# Side-chain edits at a nanobody interface with a DUF6678 protein

The starting design was a 116-residue nanobody (VHH) set against a largely helical patch of a DUF6678 family protein from Dickeya, whose sequence here may represent only one domain. All structures and binding outcomes described below were computed, not measured.

Target sequence: MNNTKWNEIRQVMVNMPSPPLWKTTALNGYESAPDGEWFYHFNEGGYSDIQYLDVLTNSPEQHAVIGKILSAIHLPGVETPTGYRIFGYADSASSISYL

Starting nanobody: EVQLVESGGGLVQAGGSLGLSCSASGLTSSILIMGWYRQAPGKQREFVARIFGNGYTRYADTVKGRFTISRDNAKNTVYLQMNSLKPEDTAVYYCSSLLFNGDLYWGQGTLVTVSS

A model of the two together, with the target as the first chain:
Amino acid sequence: MNNTKWNEIRQVMVNMPSPPLWKTTALNGYESAPDGEWFYHFNEGGYSDIQYLDVLTNSPEQHAVIGKILSAIHLPGVETPTGYRIFGYADSASSISYL
Amino acid sequence: EVQLVESGGGLVQAGGSLGLSCSASGLTSSILIMGWYRQAPGKQREFVARIFGNGYTRYADTVKGRFTISRDNAKNTVYLQMNSLKPEDTAVYYCSSLLFNGDLYWGQGTLVTVSS
């Protein structure tokens, strides 16, 4: 996923009054701690090492709203029990899921 | 009842300019994103430009540098200034509004025809 799409996700969350938490898993397997800061923290160090982003929703209402918004900007990802997973890189070129 | 109304479409010669506007009324919450999409005959609707409440903008590669999106938050109105128009810009242009509650609304469309 290119930097423009990562910046769109960031702008979505920065504009929200109560954004969800996020965490990333790097290409080397390193997992960040859950974080609520999308403006400075999410942008730090660039996006090139992100294997996937987990958007962690904390209520059924937030889950529904976030799903609609992420679908509207057409991101590669899947719904999870705790929120949404947005792919930085496709492990299989033959199958890419979109929200 | 939410309504989006586009205006400004018409016939223009290649190399010309045209300005579109779209006003939203009947909203149940604030608008997160306003945008423009277009659909040429026999083709899928494609993204043109979008603007966030804080002024961040994104453009399709095919229009970047020629089109400018802007927004008046007080009037819930989005504008699209189209310069250096080409025949391939011919399409029905639709405005969109994505609200903070996740609801997505579309206008009726306005036809832009660019003649060579």

Residues are numbered sequentially along each chain, without an antibody numbering scheme. The nanobody's CDR2 lay along the target helix bearing T4, K5, E8, Q11 and V12, and both R50 and R58 of that loop formed salt bridges to E8. From CDR1, L32 reached the target's N15 and I69. CDR3 rested against target residues N15 to P17 and a helical stretch carrying K68, I69 and A72. Each mutant was made from, and compared with, the best design so far, called the baseline.

## 1. L98F

The nanobody's L98, in CDR3, packed against the target's I69 and A72. Changing it to phenylalanine caused a large predicted loss of affinity. The mutant had no reliable docking position, and the edit was dropped. A rigid aromatic ring may have been too bulky for a helix surface that accommodated leucine.

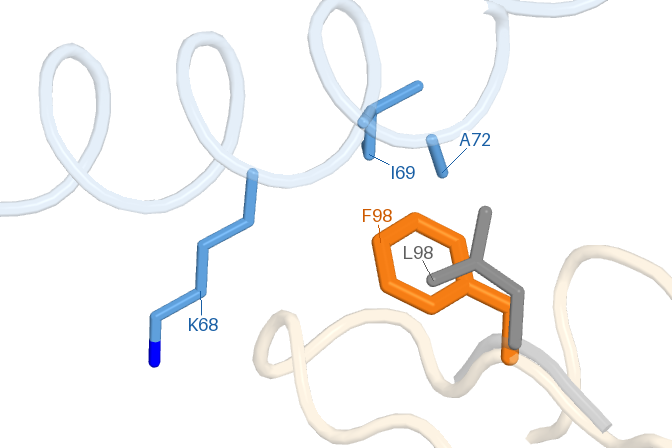
L98F is shown near K68, I69 and A72, with the old side chain gray, the new one orange and target residues blue. Dashes in these pictures mark polar contacts in a single prediction; the text counts only contacts that most of the models share.

## 2. R58Y

Tyrosine replaced R58 of CDR2, which lay against the target's T4, K5 and E8, pairing with the glutamate while sitting close to the like-charged lysine. Predicted affinity fell sharply, and no convincing complex emerged. Tyrosine gave up the salt bridge, and its stiff ring may have been unable to settle against the helix. The baseline was retained.

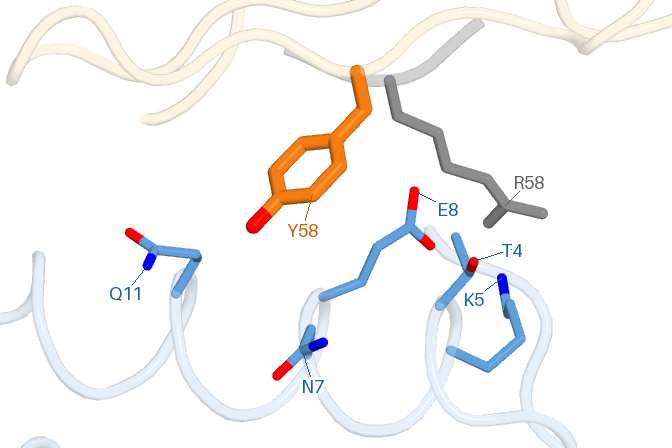
R58Y is shown beside target residues T4, K5, N7, E8 and Q11.

## 3. R50L

The CDR2 arginine R50 also leaned on the target's E8 and bridged to it, with K5 nearby. With leucine here, predicted affinity decreased greatly and the nanobody's placement became uncertain. The attraction to E8 probably outweighed any repulsion from K5, and a shorter, uncharged side chain could not supply it. Arginine stayed.

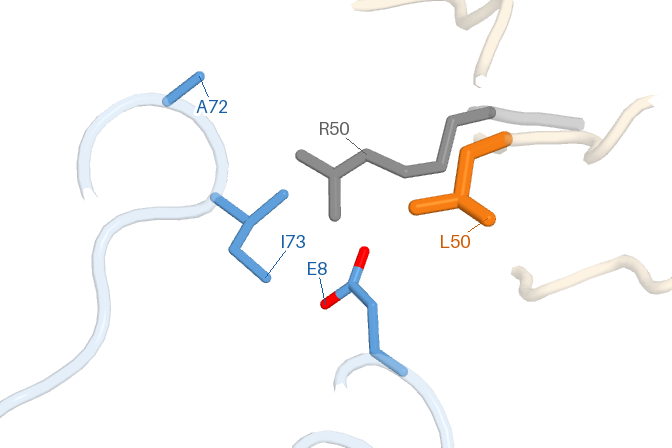
R50L is shown with the target's E8, A72 and I73.

## 4. L32Y and D103V

This mutant altered L32 of CDR1, which touched the target's N15 and I69, and D103 of CDR3, which formed a salt bridge with the target's K68. The pair brought a large predicted loss, with no dependable binding mode, and was discarded. Crowding by tyrosine or removal of the charge pair could each have been responsible.

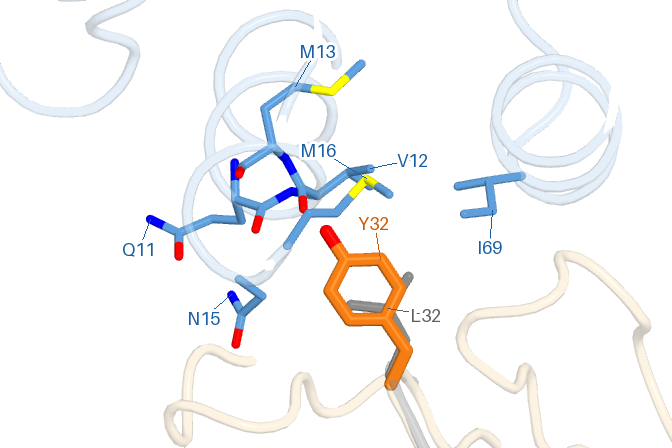
L32Y, overlaid on the baseline's pose, is shown among target residues Q11, V12, M13, N15, M16 and I69.

## 5. D103F

Here the nanobody's D103, the partner of target K68, was changed alone, to phenylalanine. Predicted affinity fell steeply, and the complex could not be modelled with confidence. An aromatic ring can lie along a lysine but cannot balance its charge, so the missing salt bridge was a likely cause. The baseline stood.

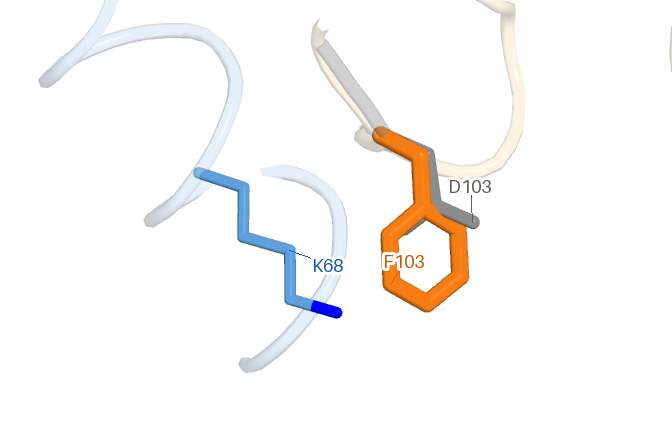
D103F is shown next to the target's K68.

## 6. D103L

Leucine, closer to aspartate in shape, was next placed opposite the target's K68 at nanobody position 103. The predicted loss was large, and the docking remained unresolved. Since aromatic and aliphatic replacements fared alike, the missing carboxylate explained the results better than bulk did. D103 was kept.

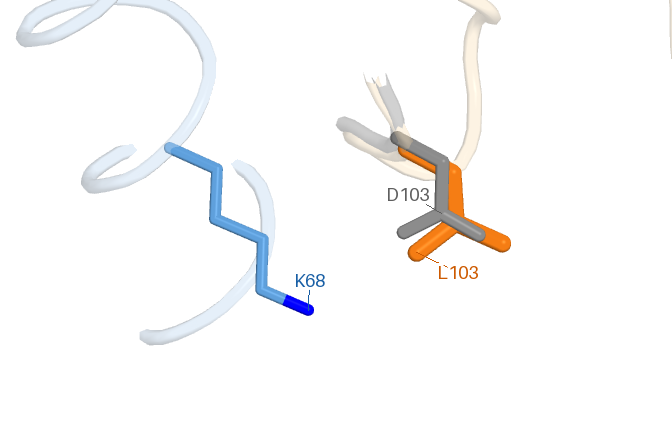
D103L is shown facing target residue K68.

## 7. Y56Q and G102I

Y56 of CDR2 rested on the target's Q11, while G102 of CDR3 only grazed V65, K68 and I69. Replacing them with glutamine and isoleucine made predicted affinity decrease sharply. No trustworthy arrangement was found, and neither edit was kept. Glutamine removed a flat packing surface, and isoleucine may have crowded the helix or strained the loop, but these effects could not be separated.

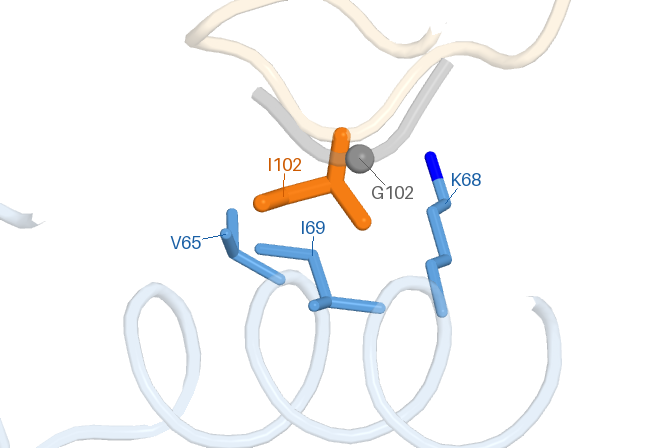
G102I is shown on the baseline's pose, near the target's V65, K68 and I69.

## 8. F52Y and Y56T

Both edits fell on CDR2 aromatics: F52, lying on the target's Q11 and V12, and Y56, lying on Q11. Predicted affinity fell a long way, leaving the orientation in doubt, so the baseline remained. The added hydroxyl at 52 may have lacked room or a partner, and threonine at 56 offered much less surface. Either could have unsettled the loop.

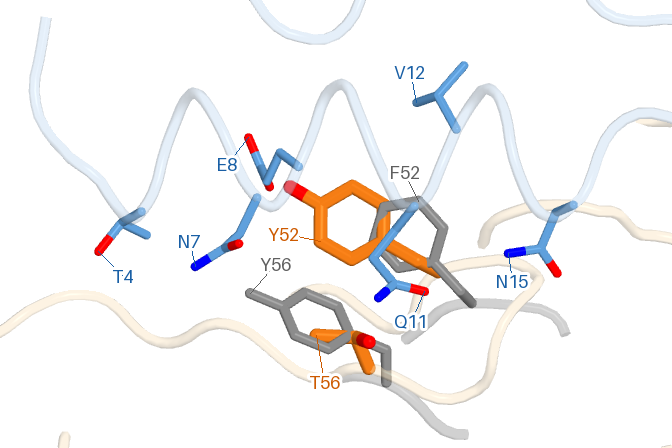
F52Y and Y56T, superimposed on the baseline's pose, are shown with target residues T4, N7, E8, Q11, V12 and N15.

## 9. R50D and Y56Q

Aspartate replaced the nanobody's R50, which bridged to target E8, and glutamine replaced Y56, which packed against target Q11. A large predicted loss followed, without a credible docked structure, and both edits were set aside. The charge reversal put an acid near E8, plausibly turning attraction into repulsion, although losing the ring at 56 may also have contributed.

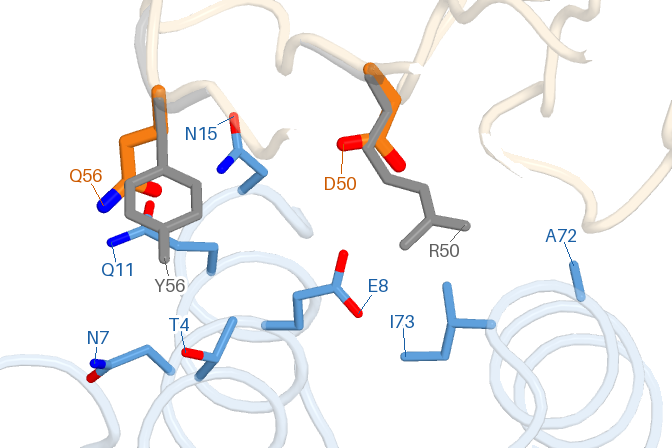
R50D and Y56Q are laid onto the baseline's pose beside the target's T4, N7, E8, Q11, N15, A72 and I73.

## 10. N54D and F100H

N54 of CDR2 hydrogen-bonded to the target's Q11, and F100 of CDR3 covered N15, M16 and P17. With aspartate and histidine in their places, predicted affinity was essentially unchanged. D54 made hydrogen bonds to Q11 and N15, and H100 made one to the backbone of N15. The phenylalanine's packing was gone, however, and the nanobody's R58 no longer packed against E8. New polar bonds seemed to have roughly offset the lost packing, and the edits were not adopted.

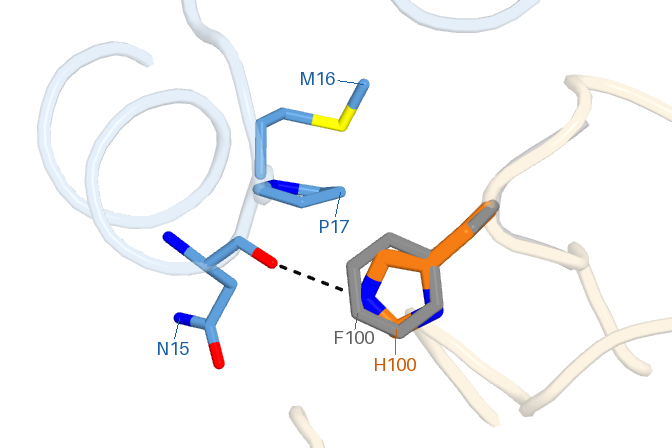
F100H is shown with target residues N15, M16 and P17.

## 11. G53R

G53 of CDR2, which made only glancing contact with the target's N15, became arginine. Predicted affinity increased, and this mutant became the baseline. R53 itself still only brushed N15, so its contacts did not explain the gain. One possibility was that replacing a flexible glycine steadied the loop.

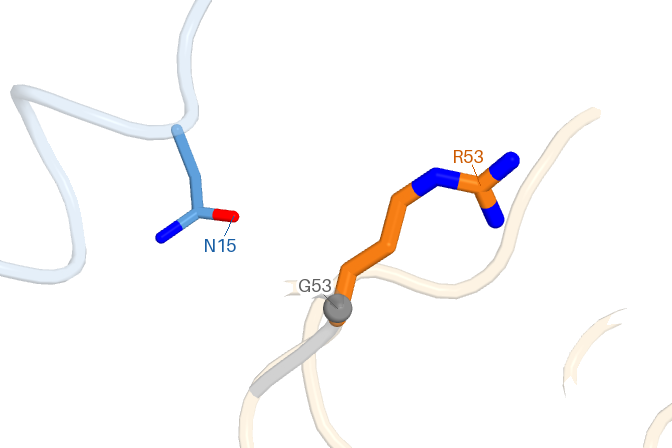
G53R is shown near the target's N15.

## 12. F52H and R53E

In the new baseline, the nanobody's F52 packed against target E8, Q11 and V12, while R53 skimmed N15. Changing them to histidine and glutamate produced a large predicted loss and no well-defined complex. Histidine may have been too polar beside V12, or the reversed charge at 53 may have been unfavorable. Both edits were dropped.

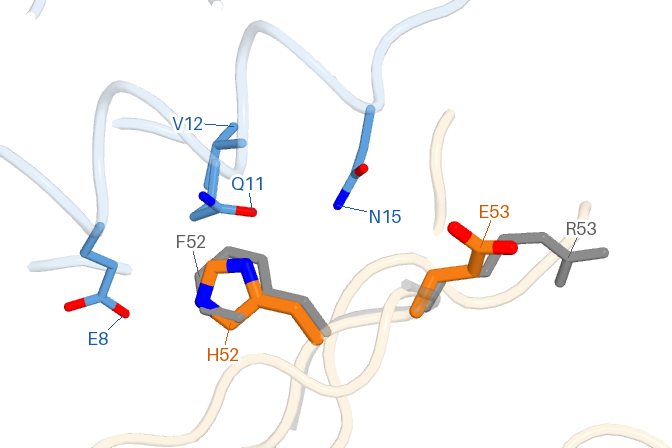
F52H and R53E are shown against target residues E8, Q11, V12 and N15.

## 13. I33R

I33 of CDR1 lightly touched the target's V12 and I73. When arginine took its place, predicted affinity fell heavily and the nanobody could not be placed reliably. A long, charged side chain was probably ill suited to these nonpolar neighbors, however little the isoleucine had touched them. The baseline kept I33.

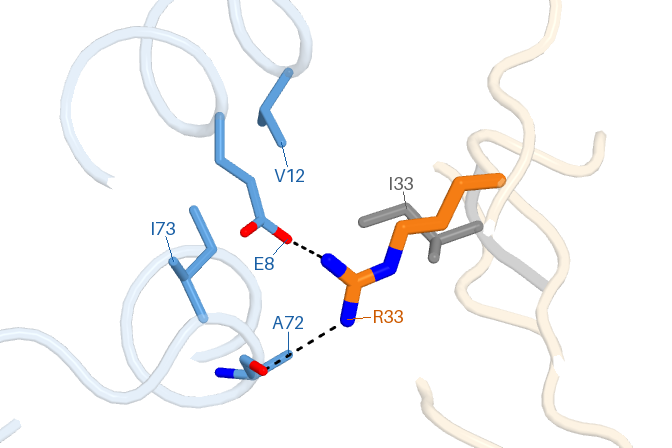
I33R is shown among the target's E8, V12, A72 and I73.

## 14. Y56W and R58S

Y56 of CDR2 now lay on the target's N7 and Q11, and R58 still contacted T4 and K5 and bridged to E8. They became tryptophan and serine. Predicted affinity rose, and both edits entered the baseline.

W56 spread across N7, E8 and Q11, while S58 touched E8 and hydrogen-bonded to it. The broader ring may have improved packing, and serine removed a positive charge near K5 while leaving E8 a polar partner. Neither edit could be credited alone. The salt bridge from position 58 was dispensable in this combination, which suggested that the trouble with R58Y had involved the fit of its ring.

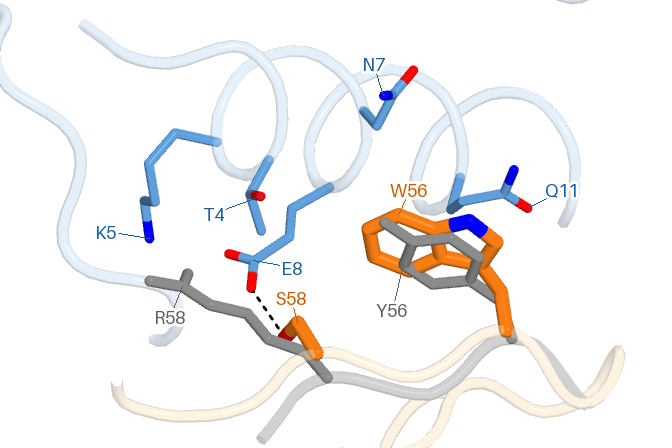
Y56W and R58S are shown along target residues T4, K5, N7, E8 and Q11.

## 15. N54E

The nanobody's N54, hydrogen-bonded to target Q11 and now also resting on N15, was changed to glutamate. Predicted affinity decreased. E54 lost the bond to Q11 and made only marginal contact with N15. Because aspartate had kept that bond in mutant 10, the extra length was a likelier cause than the negative charge. Asparagine was retained.

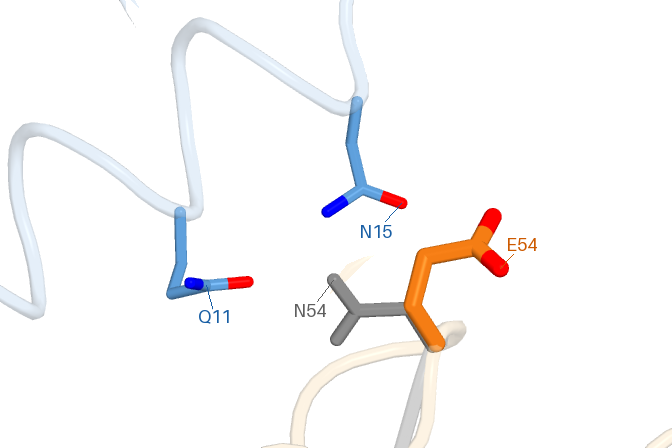
N54E is shown beside the target's Q11 and N15.

## 16. T28I and F100L

T28 of CDR1 had no persistent contact with the target, and F100 of CDR3 by this stage packed against target N15. Isoleucine and leucine at these positions gave a predicted gain, and the mutant became the baseline. I28 likewise made no lasting contact, whereas L100 settled against M16. Leucine may have suited the nonpolar methionine, though an indirect contribution from I28 could not be excluded.

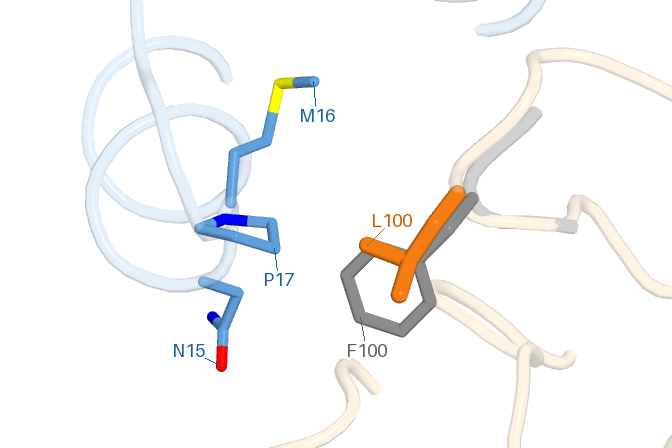
F100L is shown near target residues N15, M16 and P17.

## 17. F52S and L98F

Serine replaced the nanobody's F52, which covered target E8, Q11 and V12, and phenylalanine replaced L98, which sat on I69 and A72. Predicted affinity fell drastically, with no secure placement, and the baseline held. L98F had already caused a large predicted loss alone, so the cost of removing the ring at 52 could not be judged.

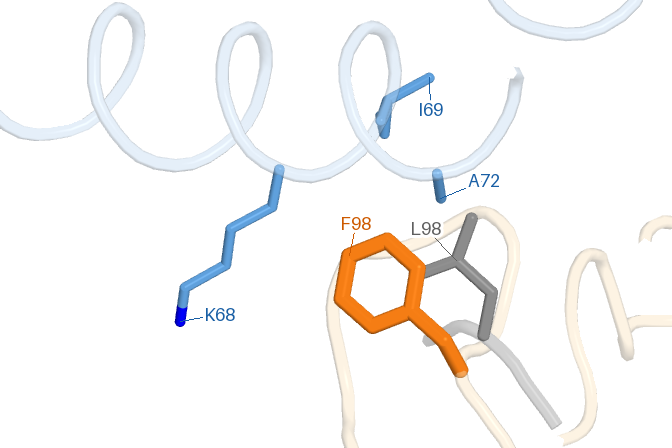
L98F is shown with the target's K68, I69 and A72.

## 18. G102R and D103Q

In CDR3, G102 lay at the fringe of the target's V65, K68 and I69, and D103 paired with K68. Their conversion to arginine and glutamine led to a large predicted loss, and the binding geometry was left uncertain. Together the edits removed an acid and added a base near the lysine, probably a poor electrostatic match. Neither was carried forward.

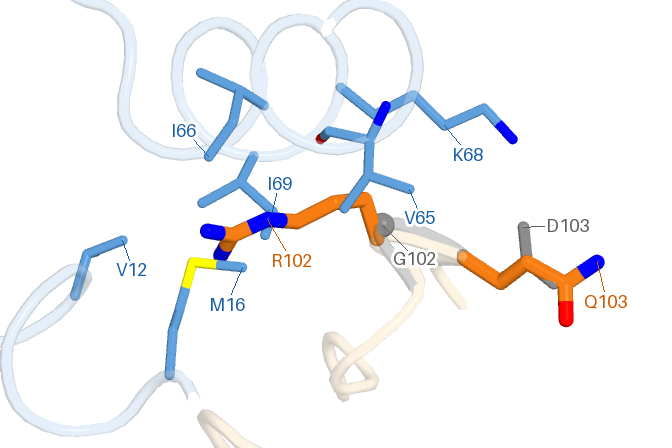
G102R and D103Q, overlaid on the baseline's pose, are shown near target residues V12, M16, V65, I66, K68 and I69.

## 19. R50L and N54K

R50 of CDR2, still close to the target's K5, bridged to E8 and now packed against I73 as well. N54 bonded to Q11 and touched N15. With leucine and lysine substituted, predicted affinity decreased steeply and no firm pose emerged. Losing the R50 salt bridge could have sufficed, as mutant 3 suggested, so lysine's share was unknown. The baseline was unchanged.

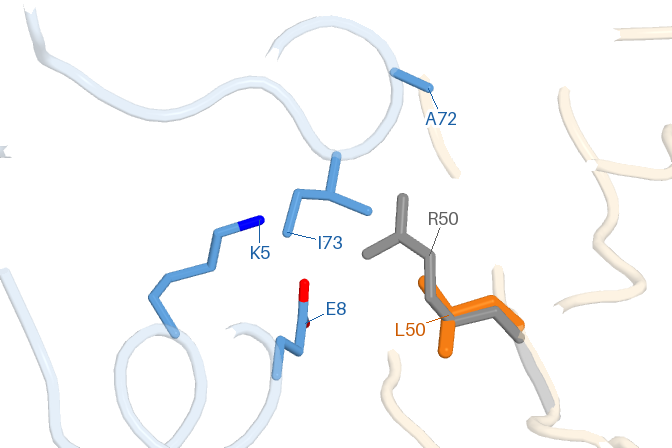
R50L is shown with the target's K5, E8, A72 and I73.

## The resulting design and the target's preferences

The best design was mutant 16, carrying T28I, G53R, Y56W, R58S and F100L. Its predicted affinity was far above that of the starting design, and its interface was modelled with confidence.

Final nanobody: EVQLVESGGGLVQAGGSLGLSCSASGLISSILIMGWYRQAPGKQREFVARIFRNGWTSYADTVKGRFTISRDNAKNTVYLQMNSLKPEDTAVYYCSSLLLNGDLYWGQGTLVTVSS

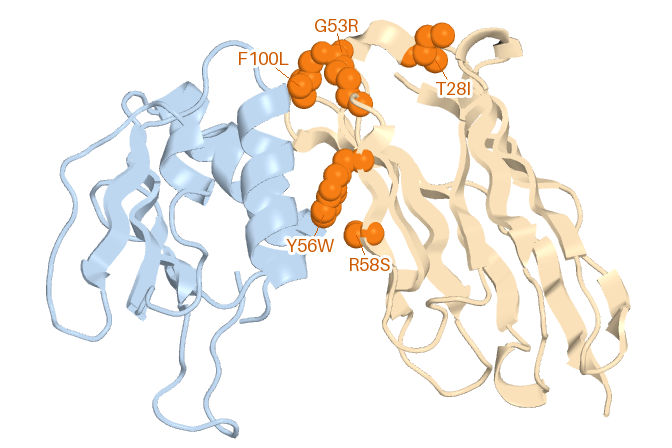
The whole final complex is shown with the target pale blue, the nanobody pale orange and the side chains that differ from the start as orange spheres.

The predictions favored two charge pairs: nanobody R50 with target E8, and nanobody D103 with target K68. Every mutant that removed either suffered a large predicted loss.

Along the target helix from N7 to N15, they favored aromatic packing from F52 and W56, a small hydrogen-bonding serine at 58, and a short polar residue at 54 able to bond with Q11. The support for W56 and S58 was joint, and F52 was never changed alone. Arginine was preferred to glycine at 53, for reasons the contacts left open.

Elsewhere, the favored design used leucines: L32 against the target's N15 and I69, L98 against I69 and A72, and L100 against M16, the last tested only alongside T28I. The predictions argued against phenylalanine at nanobody position 98, tyrosine at 58, arginine at 33 and glutamate at 54. Enlarging L32 or G102, or putting a smaller polar residue at 56, also fared poorly, though these were tried only with other edits.